# A nanobody against a strand and helix of an FGGY kinase domain

An exposed strand beside the end of a helix poses a double chemical problem: a binder must supply hydrogen-bond partners for backbone groups while fitting the side chains around them. Here that surface belongs to a bacterial carbohydrate kinase FGGY N-terminal domain-containing protein, and the binder is a nanobody. All structures and outcomes are computed, with nothing measured in a laboratory.

Target sequence: MYLGLDLGTSGVKALLIDGDQRLVASATGELEVSRPHPGWSEQDPAAWIRATEAALEALKMSHGNMLAAVRGIGLSGQMHGATLLDQADRVLRPCILWNDTRSYRQAARLDADSRFRVITGNIVFSGFTAPKLVWVKENEPAIFARVHCVLLPKDYLRLWLAGERVFPPAAGGRLQLKRTPGNRKGR

Starting nanobody: QVQLVETGGGLVQAGGSLRLSCAASGRSISNLNMAWFRQAPGTEREFVALIFSTGNIHYADSVKGRFVISRDNDKNMAYLQMNSLKSEDTAIYYCGARDGYDVTPPLAARGYDYWGQGTQVTVSS

Predicted structure:
């Protein structure tokens, strides 16, 4: 048995898949998007966890023995979001989502420089995350000073799965996780 | 395209028992999740018990240990055995069904596509 988790903006979809790649069951944990200002789009990473737990609890109710037999988890999800973590992997602020437009001036400035620079060399950087980081540096400097790691939304969900052991011990299943710690940049 | 018909309701004294039946027609229930909901006057339908197409069972806390849901796929029937009845169990009981594939929301009435007309259960003191 395999479990697929897809972190979208409107929900987390959990898919239970058998060894023949047939879809056995699906469940969805709902999410909402916060828009504190025009053009802003944010989500609390804790809501991703709660939605995942809700979807998995529904599958446990319906297919608990099959869920317990899961041998691997596939993750997919939102691109280009910026999940900012401190040295203890604590979330520093709501995640700025892929469709957030607040950083358009920063994006134009970075586009004129094709190298996509991060202002500190010790932050993990994905290409479309950089304008969001520059915006945070310029507008929330106390938060920026604390950033140790930047993750895509799906990579934050992967980090949580590795730390929380989301399947019950009676299940006997082992998660097949590839943990990717934040890259150190500037070298 | 499944039709559901509930039977077995009636008047019973507190502490008594009733067995509700839900007869399905038009399609096999083998791939359906079957549930019982109840509705007292002036309220919304309240979840009572659920039996998944997998055979897994979930109860509302208010009925745990007193009610037993079951299914018989060969007879195309679902059942609710109600024991140790209390006055607060008085309601119209509805049988609901949904496809067993998408399991959310499992405990909310809005998640069910097929409904019977209901059967009245009245528990007197």
């Amino acid at each position: 048995m395999y479990l697929g988790l897809d972190l979208g903006t409107s929900g987390v979809k959990a898919l239970l898949i058998d060894g023949d790649q047939r879809l056995v069951a699906s469940a969805t944990g709902e999410l909402e998007v916060s828009r504190p200002h025009p053009g802003w789009s944010e989500q609390d990473p804790a809501a991703w966890i709660r939605a995942t737990e809700a979807a998995l609890e529904a599958l446990k109710m319906s297919h608990g023995n099959m869920l317990a037999a899961v041998r691997g988890i596939g993750l997919s999800g939102q691109m280009h979001g910026a999940t900012l973590l401190d040295q203890a992997d604590r979330v520093l602020r709501p995640c700025i989502l892929w469709n957030d437009t607040r950083s358009y001036r920063q994006a134009a400035r970075l586009d004129a420089d094709s190298r996509f620079r991060v202002i500190t060399g010790n932050i993990v950087f994905s290409g479309f995350t950089a304008p969001k980081l520059v915006w945070v540096k310029e507008n929330e400097p106390a938060i920026f000073a604390r950033v140790h790691c930047v993750l895509l939304p799906k990579d934050y969900l992967r980090l949580w799965l590795a730390g929380e052991r989301v399947f019950p011990p009676a299940a006997g299943g082992r998660l097949q996780l590839k943990r990717t710690p934040g890259n150190r940049k500037g070298r | 395209q499944v039709q559901l018909v509930e039977t077995g309701g009636g008047l019973v004294q507190a502490g008594g028992s009733l067995r509700l039946s839900c007869a399905a027609s038009g399609r096999s229930i083998s791939n359906l999740n079957m549930a019982w909901f109840r509705q007292a006057p002036g309220t919304e339908r309240e979840f009572v018990a659920l039996i998944f197409s997998t055979g897994n069972i979930h109860y509302a806390d208010s009925v745990k240990g007193r009610f037993v849901i079951s299914r018989d796929n060969d007879k195309n029937m679902a059942y609710l055995q109600m024991n140790s009845l209390k006055s607060e169990d008085t309601a119209i009981y509805y049988c609901g069904a949904r496809d067993g594939y998408d399991v959310t929301p499992p405990l909310a009435a809005r998640g069910y596509d097929y409904w019977g007309q209901g059967t009245q259960v009245t528990v007197s003191s």

Numbering runs sequentially along each chain, not by an antibody scheme. Each step alters the parent sequence, meaning the best design so far.

At the start, the binder's CDR3 loop follows the target strand: Tyr101 and Val103 form backbone hydrogen bonds with target Ser26. The CDR2 loop meets target Met61, Ser62 and His63 at the end of the helix.

## The strand edge and its neighbours

Q: Should p.Asn56Arg + p.Tyr101Leu + p.Asp102Tyr bind worse than the parent sequence?

A: Yes, it is predicted to bind far worse, and is dropped. In the parent, Asn56 hydrogen-bonds to the backbone of target Met61 and Ser62, Tyr101 rests on target Leu23, and Asp102 grazes the strand. The variant has no reliable placement, so no single substitution can be blamed.

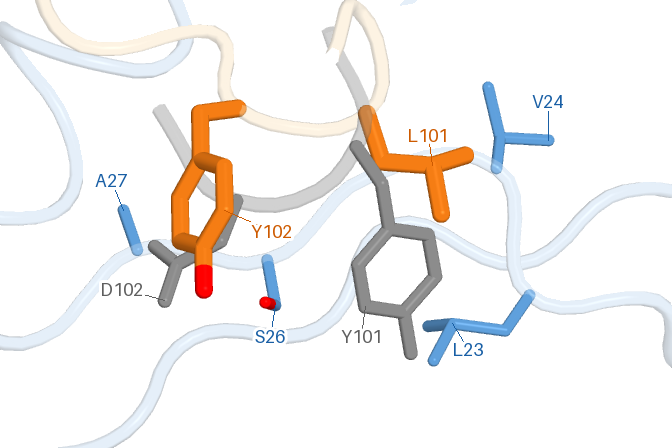
Binder p.Tyr101Leu + p.Asp102Tyr, overlaid on the parent's pose near target Leu23, Val24, Ser26 and Ala27, with old side chains gray, new ones orange and target residues blue. The close-ups each come from a single predicted structure, whose polar contacts are dashed; the text counts only contacts that most of the models share.

Q: Is p.Val103Lys better, worse or the same?

A: Far worse in the prediction, so valine stays. Its side chain nestles among target Ala27, Ala58, Leu59 and Ser62, between strand and helix. The lysine variant cannot be placed with confidence, probably because a long, charged side chain suits this largely nonpolar hollow poorly.

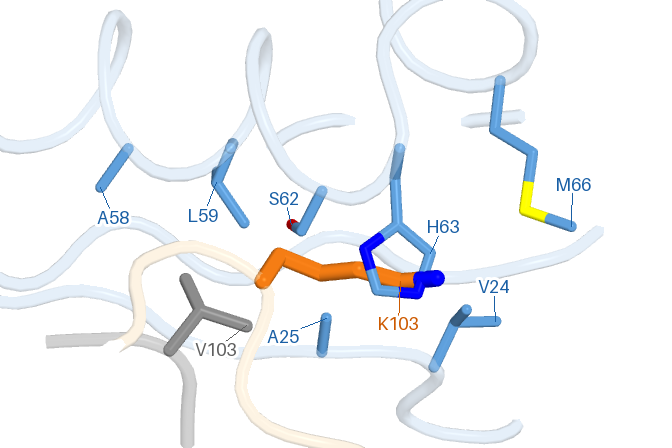
Binder p.Val103Lys, overlaid on the parent's pose near target Ala58, Leu59, Ser62 and His63.

Q: How does p.Phe52Met + p.Thr54Ala + p.Tyr101Phe stack up against the parent?

A: It is computed to fall far behind, with no dependable pose, and is discarded. The step removes the ring that lies against target Met61 and Ser62, the threonine that hydrogen-bonds to the Ser62 backbone, and the hydroxyl of Tyr101. Weaker CDR2 anchoring is plausible, but the effects are not separated.

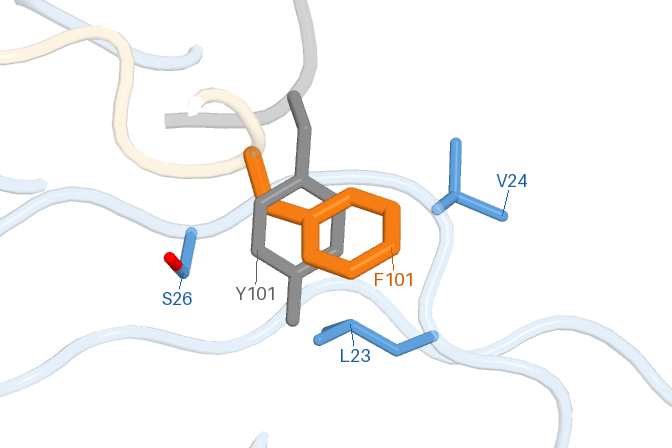
Binder p.Tyr101Phe beside target Leu23, Val24 and Ser26.

Q: Does p.Gly100Ser represent an improvement?

A: No, predicted binding is about the same, and the parent stands. This CDR3 glycine only brushes target His63, and serine makes no lasting contact. Binder Pro106 gains contact with target Met61, without evident benefit.

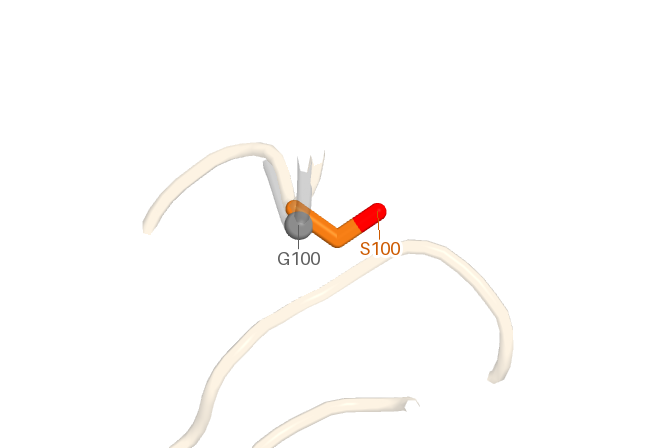
Binder p.Gly100Ser, with no target residue near enough to be drawn.

## The helix face and the adjoining hollow

Q: Is p.Phe52Met + p.Gly100Pro + p.Asp102Glu bad news for binding?

A: Yes, modelled binding suffers greatly, and the set is rejected. Gly100 and Asp102 hardly reach the target, whereas Phe52 leans on its helix. Losing that ring or constraining CDR3 with proline could be responsible, but there is no trustworthy pose to consult.

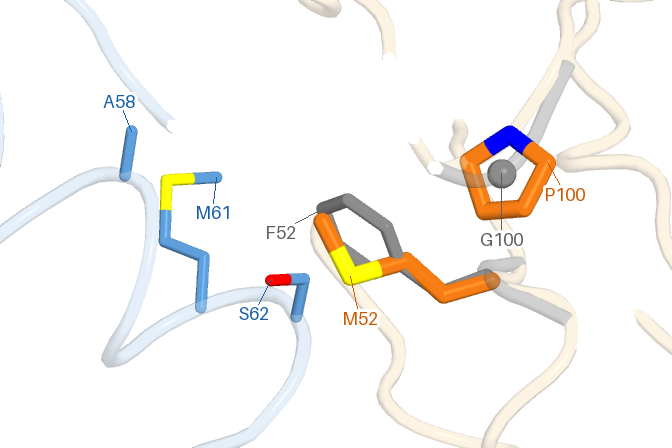
Binder p.Phe52Met + p.Gly100Pro, overlaid on the parent's pose near target Ala58, Met61 and Ser62.

Q: Where does p.Thr54Ser + p.Tyr101Leu + p.Leu107Arg land relative to the parent?

A: Above it in predicted binding, and it becomes the parent sequence. Ser54 keeps the hydrogen bond to target Ser62, though it loses contact with His63 here. Leu101 keeps the backbone pairing and touches target Val24 as well as Leu23. Arg107, like the leucine before it, lies against target Met61.

Binder His58 also gains a hydrogen bond to the Met61 backbone, and Pro106 settles against the same residue. Leucine may suit the nonpolar strand patch, but the credit belongs to the set.

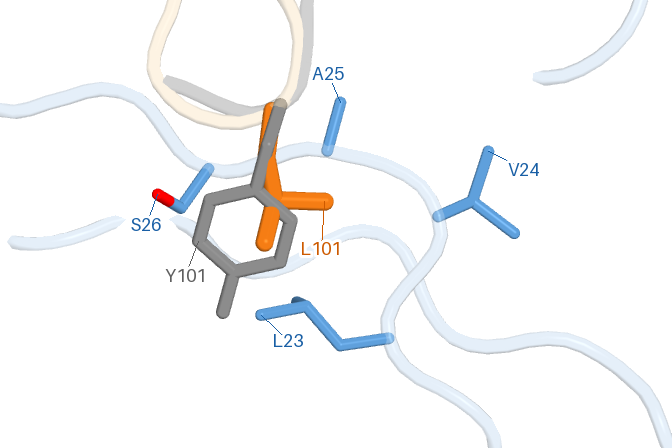
Binder p.Tyr101Leu beside target Leu23, Val24, Ala25 and Ser26.

Q: Should p.Val103Thr bind worse than this parent?

A: Yes, it is expected to bind worse, so valine stays. Threonine preserves the backbone pairing with target Ser26 and adds a hydrogen bond to that backbone, while binder Arg110 gains packing against target Glu30. However, valine's contacts with target Ala27, Ala58, Leu59 and Ser62 disappear. Since the two side chains are similar in shape, the hollow appears to value nonpolar packing above an extra hydrogen bond.

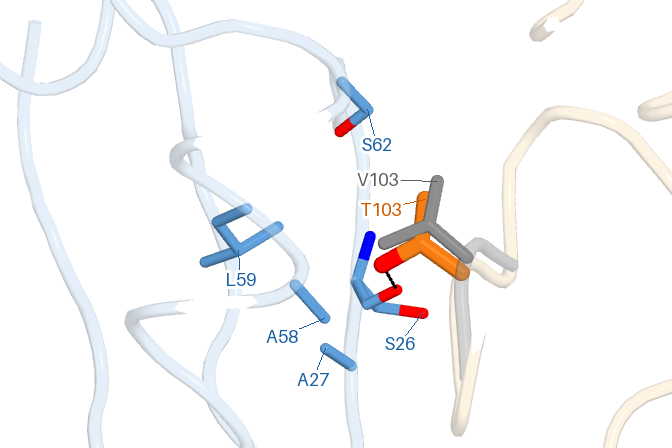
Binder p.Val103Thr among target Ser26, Ala27, Ala58, Leu59 and Ser62.

Q: Is p.Val103Ile + p.Arg107Asn + p.Arg110Asn better, worse or the same?

A: Far worse by computation, and it is not kept. Ile103 retains valine's contacts, but neither asparagine holds the target. Arg107's contact with target Met61 is gone, as is Arg110's salt bridge to target Glu30. The short, neutral replacements are the likelier cause, although a cost from isoleucine's bulk cannot be excluded.

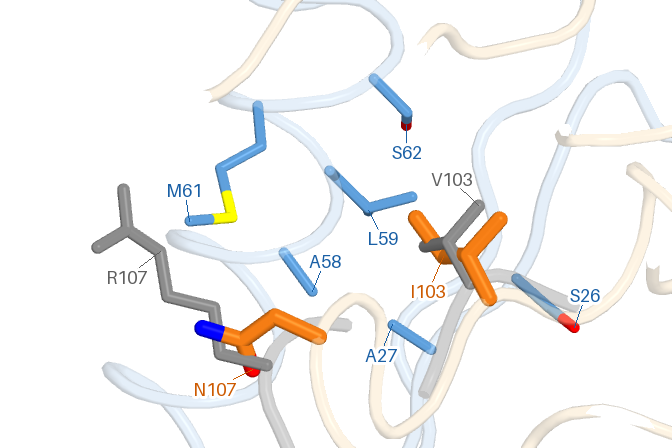
Binder p.Val103Ile + p.Arg107Asn near target Ala27, Ala58, Leu59, Met61 and Ser62.

## The helix end and the nonpolar strand patch

Q: How does p.His58Tyr + p.Leu101Asp + p.Asp102Thr compare with the parent?

A: It is predicted to trail far behind and is set aside. No convincing complex emerges. Aspartate would bring charge to target Leu23 and Val24, and tyrosine may disrupt binder His58's hydrogen bond to target Met61. Asp102 only skims target Ser26, but its replacement could matter too.

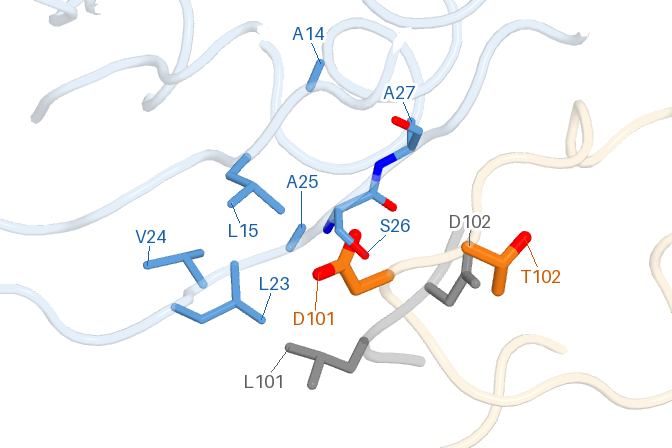
Binder p.Leu101Asp + p.Asp102Thr, overlaid on the parent's pose near target Leu23, Val24, Ser26 and Ala27.

Q: Does p.Phe52Gln + p.Thr104Asn + p.Arg107Trp improve binding?

A: No, it is a large predicted regression, and the parent stands. Asn104 reproduces threonine's contacts with target Ala27 and Thr28, but Gln52 and Trp107 both let go of target Met61. The binder shifts, and Ser54 and Asn56 lose their hydrogen bonds to the helix end. Packing around Met61 may therefore help hold those bonds in place.

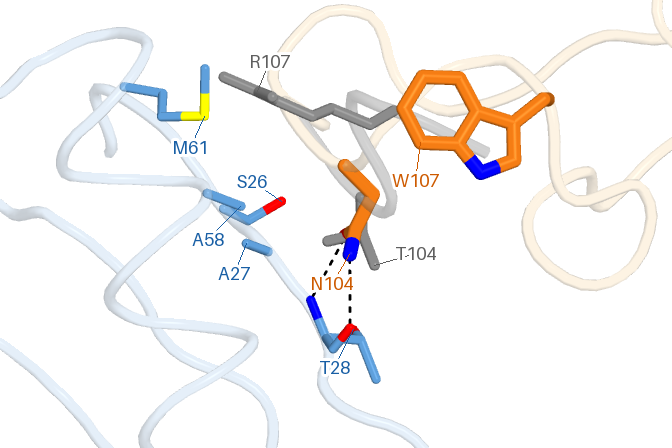
Binder p.Thr104Asn + p.Arg107Trp near target Ala27, Thr28, Ala58 and Met61.

Q: Is p.Phe52Trp + p.Asn56Phe + p.Leu101Phe bad news?

A: Yes, computed binding drops sharply, and none is retained. Larger aromatic groups might crowd both the helix end and the strand patch, and phenylalanine lacks Asn56's hydrogen-bonding amide. Without a credible pose, these remain inferences.

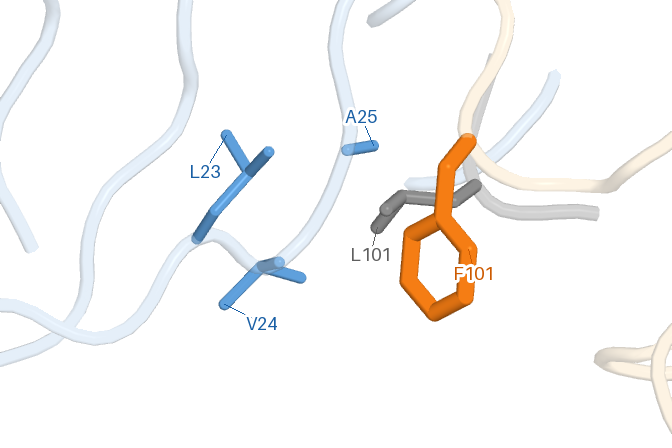
Binder p.Leu101Phe, overlaid on the parent's pose near target Leu23, Val24 and Ala25.

Q: Where does p.Leu101Ile land?

A: Below the parent in the prediction, so leucine stays. Isoleucine keeps the contacts with target Leu23, Val24 and Ser26, yet the binder moves. Phe52 leaves target Met61 and Ser62, and Ser54 loses its hydrogen bond. New links from Arg107 to target Glu30, and from Arg110 to the backbone of target Ser10 and Leu31, do not compensate. Branching closer to the backbone may change how the loop sits.

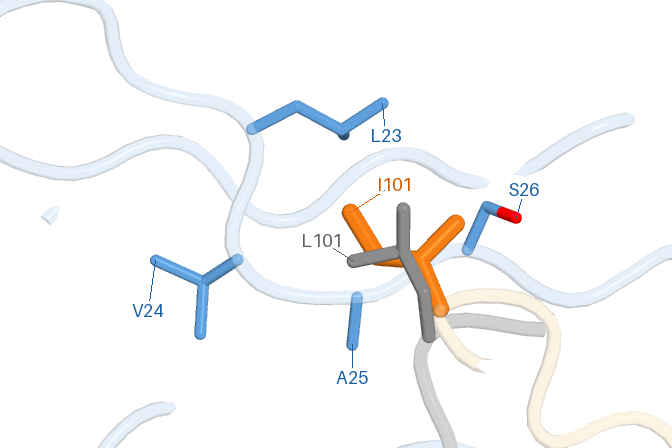
Binder p.Leu101Ile beside target Leu23, Val24, Ala25 and Ser26.

## CDR3 beyond the strand pairing

Q: Should p.Pro105Gly bind worse than the parent?

A: Yes, far worse as modelled, and it is dropped. Pro105 has no persistent target contact, so contacts do not explain why the variant lacks a reliable pose. Glycine may leave the loop too flexible.

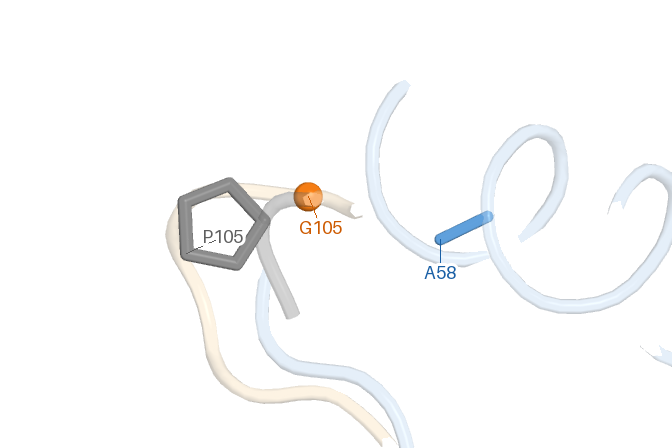
Binder p.Pro105Gly, overlaid on the parent's pose near target Ala58.

Q: Is p.Pro105Arg better, worse or the same?

A: Better in predicted binding, and it becomes the parent sequence. Where proline held nothing, arginine forms a salt bridge with target Glu30. Binder Val103 and Thr104 lose their packing against target Ala27, but the charge pairing appears to outweigh this.

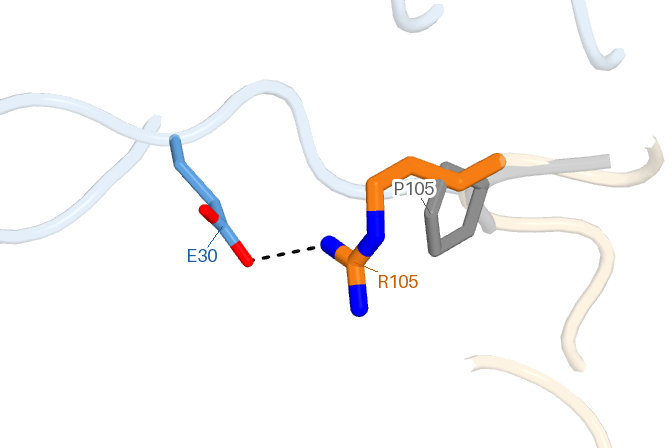
Binder p.Pro105Arg beside target Glu30.

Q: How does p.Arg105Lys stack up against this parent?

A: Roughly level by computation, so arginine stays. Lysine preserves the salt bridge with target Glu30, while binder Pro106 loses contact with target Ala58. A positive charge on a long side chain seems to be what counts.

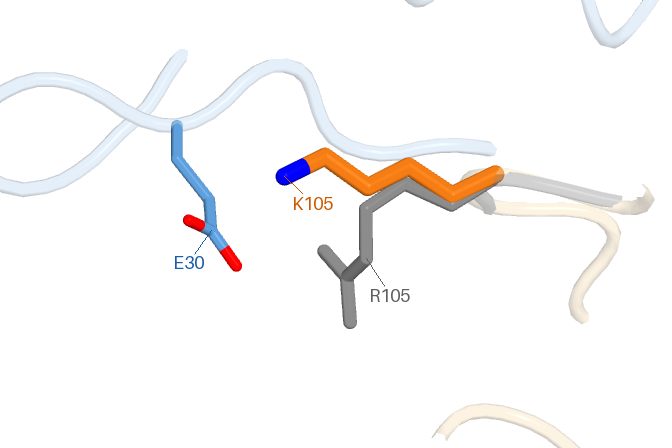
Binder p.Arg105Lys beside target Glu30.

## The whole interface

The best design overall carries p.Thr54Ser + p.Tyr101Leu + p.Pro105Arg + p.Leu107Arg. It is predicted to bind far better than the starting nanobody, with moderate confidence in the modelled interface.

Final nanobody: QVQLVETGGGLVQAGGSLRLSCAASGRSISNLNMAWFRQAPGTEREFVALIFSSGNIHYADSVKGRFVISRDNDKNMAYLQMNSLKSEDTAIYYCGARDGLDVTRPRAARGYDYWGQGTQVTVSS

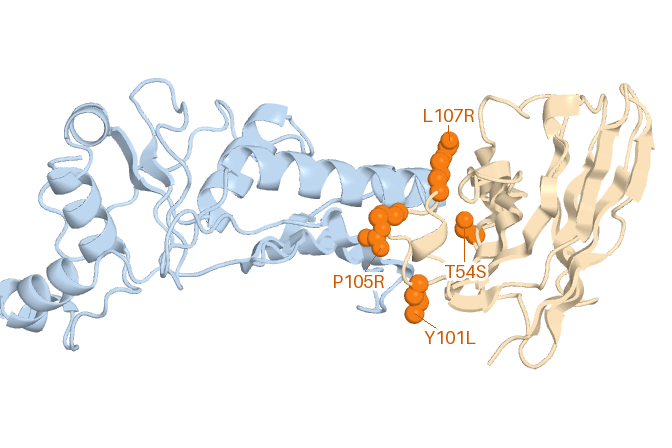
The final complex, with the target pale blue, the binder pale orange and side chains that differ from the start as orange spheres.

Along the strand, the predictions favor backbone pairing of binder positions 101 and 103 with target Ser26, with leucine at 101 on the nonpolar patch and valine at 103 in the hollow. Binder Thr104 adds a hydrogen bond to the backbone of target Thr28. Target Glu30 favors a long, positive partner, arginine or lysine at 105, probably supported by Arg110.

At the helix, the favored binder surrounds target Met61 with Phe52, His58, Pro106 and Arg107, while the small, polar Ser54 and Asn56 bond to the target backbone. These preferences are less certain, because none of those positions is changed alone.

The predictions argue against polar or charged residues at 103, isoleucine at 101, glycine at 105, and combinations that replace Phe52 or remove the arginines at 107 and 110.